Nanobody mutations against an archaeal NUDIX domain-containing protein

The target is a NUDIX domain-containing protein from unclassified Candidatus Nanohaloarchaea.

Target sequence: MDKTIAAVKALIEKEGEYLFVGVEYGDGTIWVPPGGKVERGESPIQALNREVQSETSLKIEPGRPIGMYHFLKGEKDRGDQVTLTLFETNKVYGNVDIETDHAKEDGITDYRWMSPEQITKNNVTDTLRQLLEQEIF

Starting nanobody, numbered sequentially along the chain: QVQLVESGGGLVRPGGSLRLSCAASGSTFSFVVMGWYRQAPGKQRELVARIFINGTTKYADSVKGRFTISRDNAKNAVYLQMNSLKPEDTAVYYCNAVAEEFGLTEYWGQGTQVTVSS

Structure prediction before any mutation:
């Protein structure tokens, strides 16, 4: 019941902007880098490529991991322990298309390329905001 | 490990004010959404107010102009200033927080009672 989960996310850059996918919550949109759970039998790189392609239709060449963080998803002393690795990308191919079954299942309804300034003004996860402040990417 | 703890509830006369506070423990990251819901006896839980990490807010129509939600991201805390309280505001108020890591995860507090009576 309480599981240890590996997750991966891609920081996809094009011309100084970074790709986020949007998930609706109430009257707002929460913006997150593409990615998801590493499934049984795949490496983190395999999972990253699969998640990016299934969510955005992009093909990427993943780069080095640039951040790793840990959190509990659930109640105190209970719930899934998640280790999430953020990867930079060396190259990106194709055009974003979020009209996929997987994106719909994940609640993805929009996408946006954001400059670092735009990231600070939008509902982007706190871990990415912290990495920006540390100038890690 | 995430635990939300509400405080500030109580008994107040109509027209009075209360300030609810909710602090999160067990997380080193700010939540993308925090908010307050309430549930009166015999009714379904309803949204009162929510606030996103960028500061944007949403209020239930019944509380607009009377209630103000705010948050302190450094403390992982959310507040609800309730002015001009009415008997209809009587309910248990629940703190809510939403994290996004690879899907939305909601956390709930245990609730604090607010009673507005003459």

All structures here are computer models, and the effects on binding are predicted from them, not measured.

The first mutant carries E101->D and T105->R in CDR3, and predicted binding is greatly reduced. In the starting design, which is the template, the backbone of E101 hydrogen-bonds to target K9, while E101 and T105 rest against target F71 and K73, respectively. An arginine beside that lysine could be repelled, but the mutant has no reliable placement in which to check this.

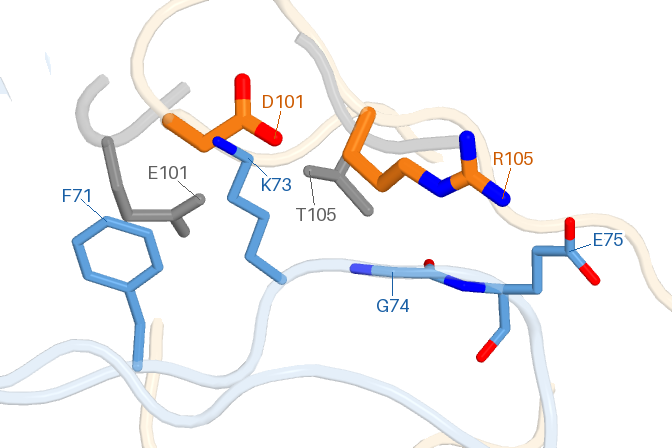
E101->D and T105->R near target F71 and K73, with old side chains in gray, new ones in orange and target residues in blue. Here and below, any dashes link polar atoms that lie close in one sampled model; only those that persist from model to model count as bonds in the text.

Combining V33->T, R50->H, E106->D and Y107->E has a large negative predicted effect. V33, R50 and E106, one from each CDR, all meet target Y25, and Y107 hydrogen-bonds to the backbone of target L72 and G74. The new binding mode is uncertain, though disturbing the surroundings of Y25 may be costly.

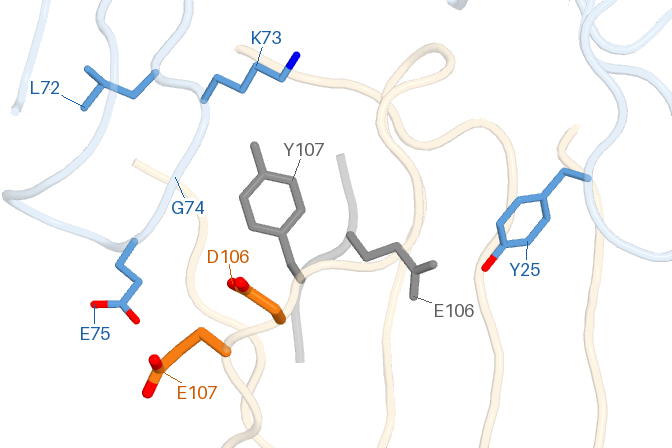
Y107->E and E106->D overlaid on the template's pose, near target Y25, L72 and G74.

The calculation strongly disfavors V33->P, F52->Y, T56->N and K58->A. In the template, V33 and F52 contact target Y25, F52 also covers target G28 and N123, and T56 is peripheral. Alanine cannot form K58's salt bridge to target D27, and proline restricts the backbone. Either could matter, but the model finds no dependable fit.

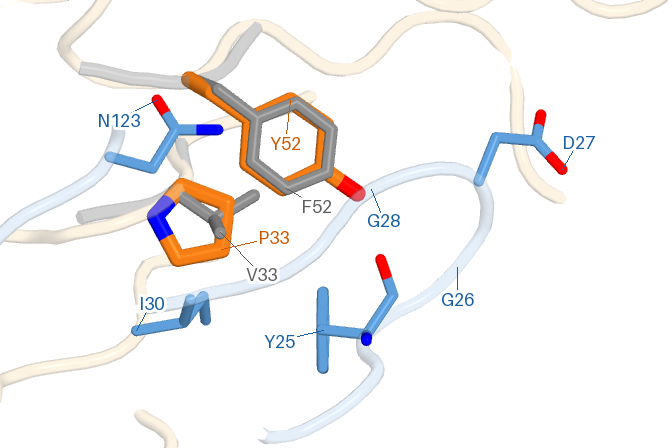
F52->Y and V33->P overlaid on the template's pose, near target Y25, G28 and N123.

With I53->L in CDR2 and F102->L in CDR3, predicted affinity increases. L53 keeps the contact with target R129 and trades packing against target N123 for a backbone hydrogen bond to it. L102 stays against target A7, K37 and V82, leaves target I5, and bonds through its backbone to target K73. Nanobody S30 adds a hydrogen bond to target D126, while Q1, V32 and R50 lose some packing. The added bonds may outweigh those losses, although neither mutation can be credited alone. This mutant becomes the template.

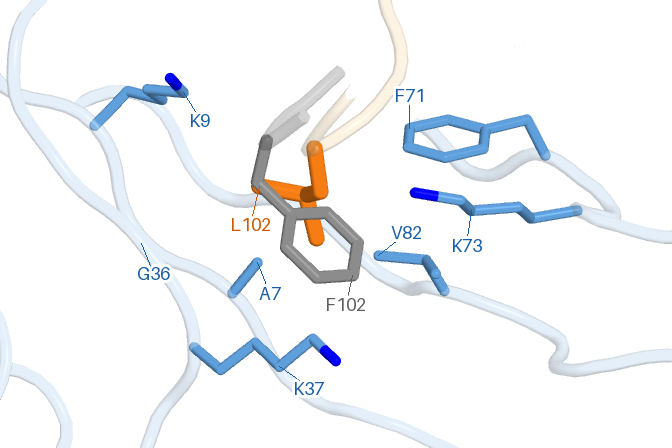
F102->L beside target A7, K37, K73 and V82.

Predicted binding is much reduced by F29->Y with Y107->V. The CDR1 residue F29 lies against target Y69, F71, D126 and Q130, whereas Y107 now only grazes target L72 and G74. An added hydroxyl might crowd the site of F29, but the mutant's position is too uncertain to tell.

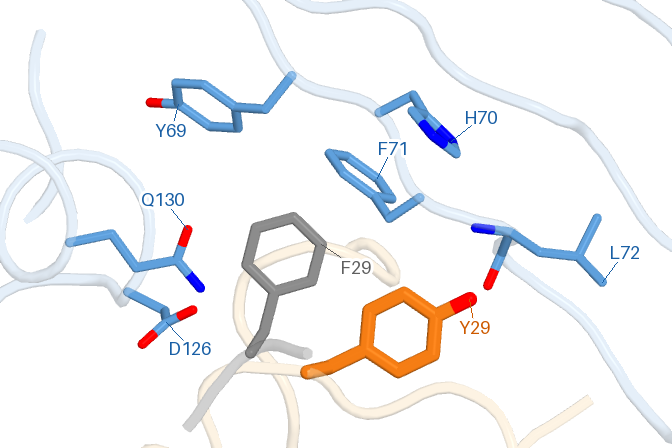
F29->Y overlaid on the template's pose, among target Y69, F71, D126 and Q130.

For S30->G with F52->S, the predicted effect is strongly negative. G30 keeps the backbone hydrogen bond to target D126 but loses the one made by the serine hydroxyl. S52 only brushes target N123, where the phenyl ring covered target Y25, G28 and N123. Nanobody N54 also loses its backbone bond to target N123, and L104 its contact with target Y25. Both smaller side chains give up interactions, which probably explains the drop.

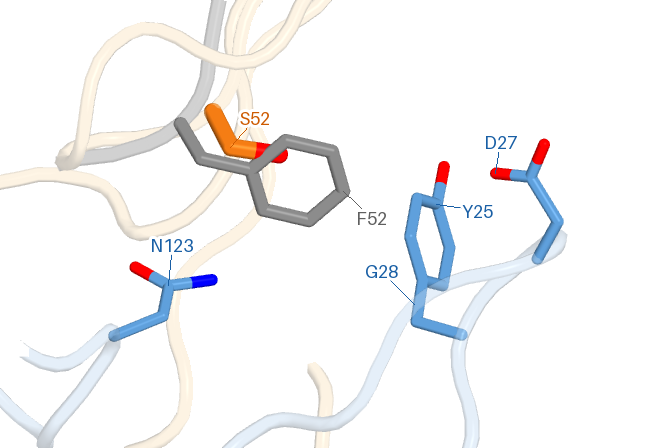
F52->S near target Y25, G28 and N123.

The CDR1 pair F29->L and S30->K sharply decreases predicted affinity. Leucine replaces the ring beside target Y69 and F71, and lysine replaces the serine bonded to target D126. Lysine could in principle pair with that aspartate, but it may be too long for so close an approach. No trustworthy complex emerges.

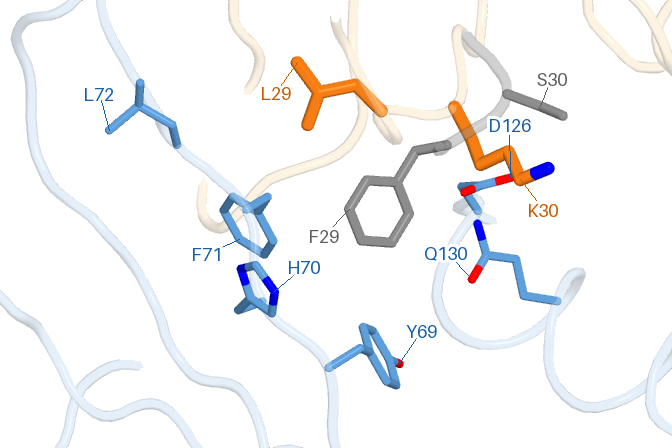
F29->L and S30->K overlaid on the template's pose, near target Y69, F71 and D126.

E101->M with L102->Q is heavily disfavored by the calculation. Both template residues bond through their backbones to target K73, with E101 against target F71 and L102 against target A7, K37 and V82. A polar amide may suit that largely nonpolar contact poorly, though the new contacts are unresolved.

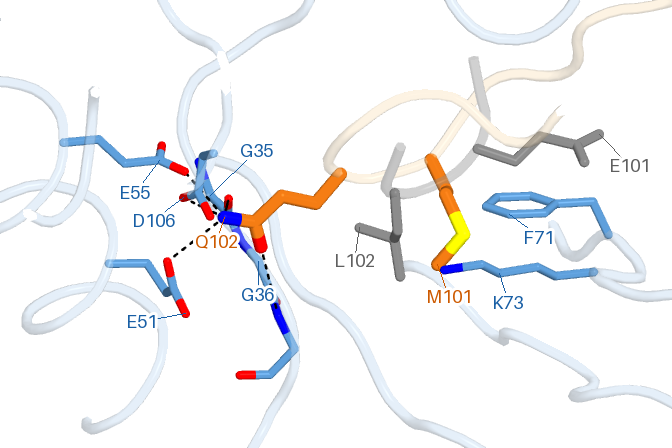
L102->Q and E101->M near target K37, F71 and K73.

The mutant with F29->W, S30->G, L53->M and L102->K shows a steep decrease in predicted affinity. It enlarges the ring near target Y69, removes the hydroxyl bonded to target D126, alters the side chain against target R129, and puts a positive charge where leucine met target K37. Without a credible placement, these effects cannot be separated.

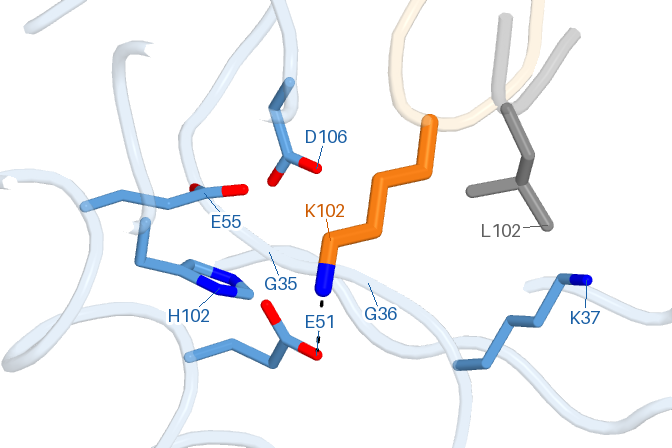
L102->K near target K37, E51 and E55.

Predicted binding falls far below the template's with V98->I and E106->V in CDR3. V98 touches target Y25, and E106 is now only marginally in contact with it. The mutant cannot be placed with confidence, and these modest contacts do not explain so large a loss.

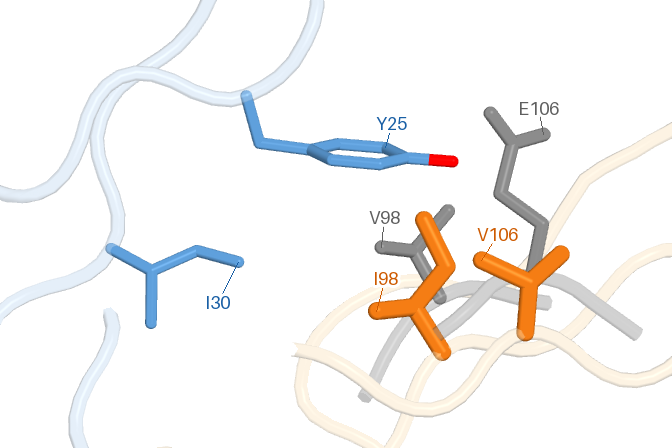
E106->V and V98->I near target Y25 and I30.

T28->Q together with R50->G has a strongly negative predicted effect. The backbone of T28 hydrogen-bonds to target Q130, whereas Q28 bonds to the backbone of target H70. G50 makes no lasting contact, so the salt bridge from R50 to target D27 disappears. Nanobody L53 leaves target N123 and R129 for D126, and E100 leaves target I30. N54 gains a bond to target N123, but this apparently does not make up for the lost charge pair and packing.

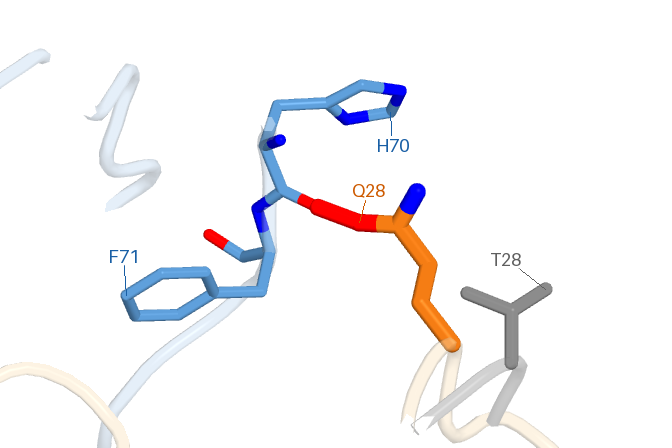
T28->Q beside target H70 and F71.

With T28->Y, S30->K, V33->G and L104->I, predicted binding is again greatly reduced, and the docking is unreliable. In the template, T28 bonds to target Q130 and S30 to target D126, while V33 and L104 both lean on target Y25. Removing one of these nonpolar side chains and reshaping the other may leave the tyrosine poorly covered.

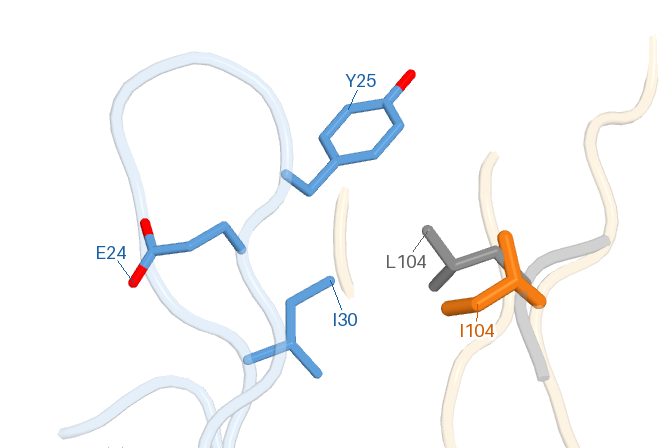
L104->I overlaid on the template's pose, near target Y25 and I30.

The calculation favors F29->V, L53->F, N54->D and L102->F, the last of which restores the starting residue. The nanobody shifts on the target. Position 102 leaves target A7, K37 and V82, and its ring settles among target K9, P33, Y69, L84, L86, T125, T127 and L128, a mostly hydrophobic pocket well suited to phenylalanine. V29 keeps only the contact with target D126, vacating target Y69, F71 and Q130. F53 retains the interactions with target N123 and R129, and D54 exchanges a bond to the backbone of target K121 for another to N123.

Nanobody E100 also gains hydrogen bonds to target T125 and D126, while S30 loses its backbone bond to D126 and E101 draws away from target F71. Since the starting design has F102 without this pocket contact, the ring alone is not enough. The smaller residue at 29 may make room for the shift, but no mutant tests that separately. All four mutations enter the template.

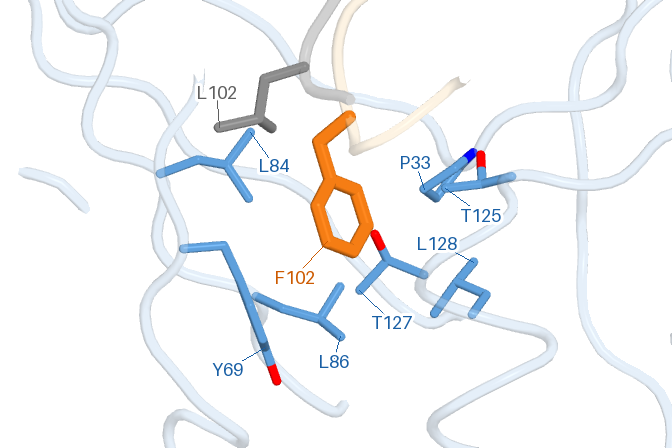
L102->F among target P33, Y69, L84, L86 and L128, with the old nanobody overlaid on the new pose.

Predicted affinity decreases greatly with V32->A, F52->W, E101->D and G103->T. V32 sits against target I30 and N123 and bonds through its backbone to target D126, while F52 covers target Y25, G28 and N123. E101 and G103 hardly reach the target, but they flank F102 and may shape its loop. The resulting geometry is uncertain.

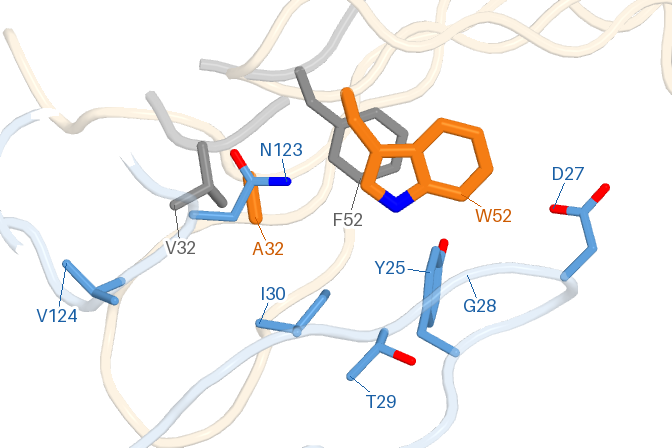
F52->W and V32->A near target Y25, G28, I30 and N123.

F53->L, E101->L, L104->A and T105->M together are strongly disfavored by the calculation, with no well-defined complex. F53 rests on target R129 and L104 on target Y25, while E101 and T105 make only glancing contacts. Leucine at 53 was compatible with the previous template, so the CDR3 changes, including the shortened side chain at 104, are plausible causes.

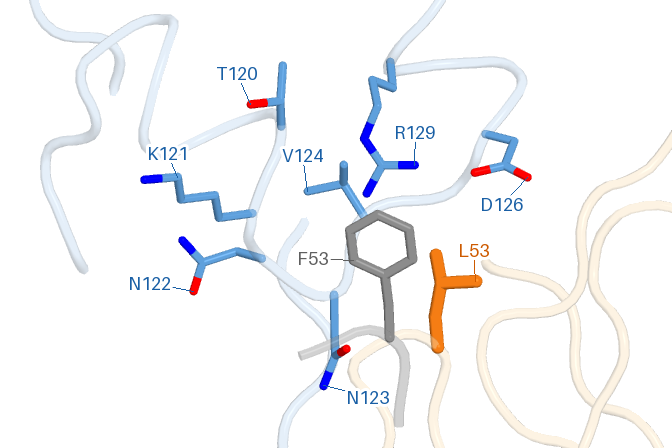
F53->L near target N123, D126 and R129.

The predicted effect of S30->Y, V32->N, F52->Q and A99->H is large and negative. S30 now hydrogen-bonds to target D126 and R129, and A99 just reaches D126, so bulky rings could crowd this spot. Amides at 32 and 52 replace nonpolar groups against target I30 and Y25. These remain inferences, as the mutant has no convincing fit.

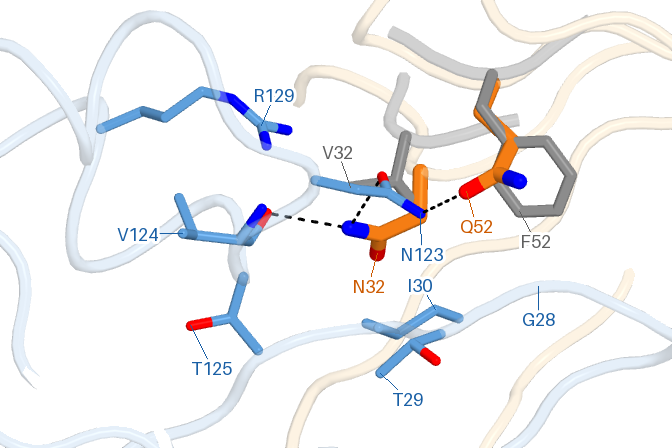
V32->N and F52->Q near target G28, I30 and N123.

Introducing F31->H, F53->S, E100->L and E106->N greatly reduces predicted binding. F31 and E106 are marginal at the interface, but F53 covers target R129, and E100 lies along target I30 and V32 while bonding to target T125 and D126. Serine offers little packing, and leucine has no side-chain hydrogen bonding. Either may contribute, though the new arrangement is undetermined.

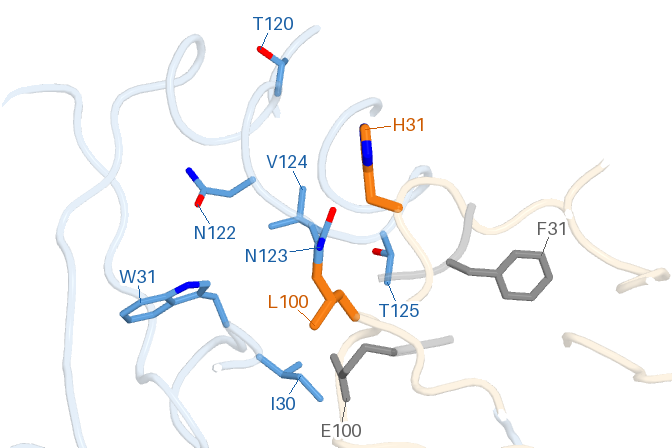
E100->L and F31->H near target I30, N123 and T125.

F52->Y with G103->S causes a large decrease in predicted affinity, and the model cannot settle on a placement. Both mutations add a hydroxyl, one to the ring against target Y25, G28 and N123, the other where glycine skims target F71. The site of F52 may be too snug, or the loop beside F102 may need glycine's flexibility.

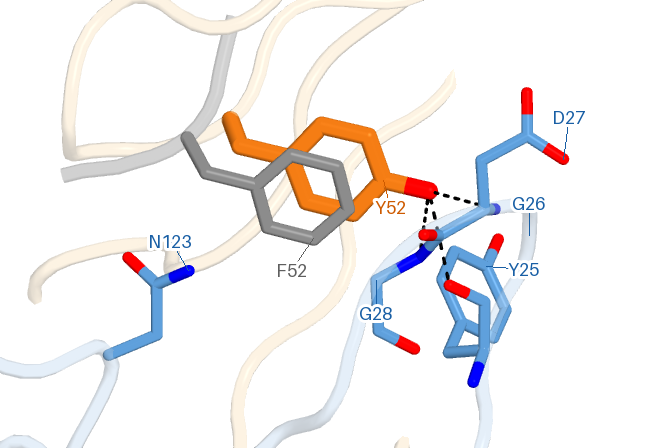
F52->Y near target Y25, G28 and N123.

The best design is the template produced by F29->V, L53->F, N54->D and L102->F. It differs from the start by F29->V, I53->F and N54->D, its predicted binding is greatly improved over the start, and its interface is modelled with confidence.

Final sequence: QVQLVESGGGLVRPGGSLRLSCAASGSTVSFVVMGWYRQAPGKQRELVARIFFDGTTKYADSVKGRFTISRDNAKNAVYLQMNSLKPEDTAVYYCNAVAEEFGLTEYWGQGTQVTVSS

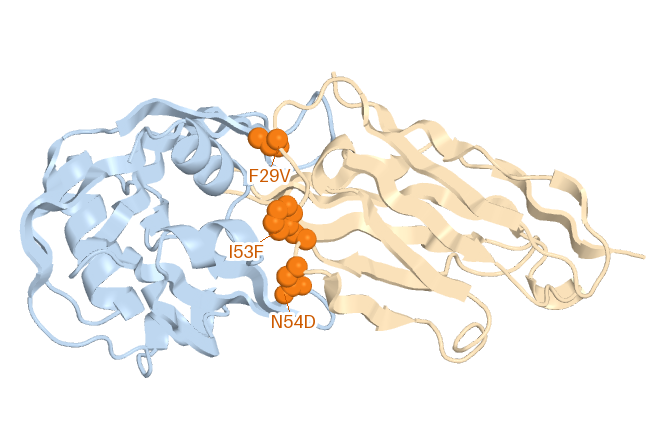
The whole final complex, with the target in pale blue, the nanobody in pale orange and side chains that differ from the start as orange spheres.

For this target, the predictions favor a phenylalanine at nanobody position 102 seated in the pocket around target P33, Y69, L84, L86 and L128, accompanied by a small valine at 29. They favor nonpolar cover for target Y25 from V33, F52, V98 and L104, with V32 against target I30 and a large hydrophobic residue at 53 against target R129. The polar side of the interface rests on S30 and E100 bonding around target T125, D126 and R129, D54 and the backbone of F53 bonding to target N123, and R50 pairing with target D27.

The calculations disfavor every mutant that replaces F52, S30 or R50, puts a polar or charged residue at 102, or alters E101 or G103 on either side of it. Mutations always come in groups, so these are cautions about combinations, and no single substitution is shown to be responsible.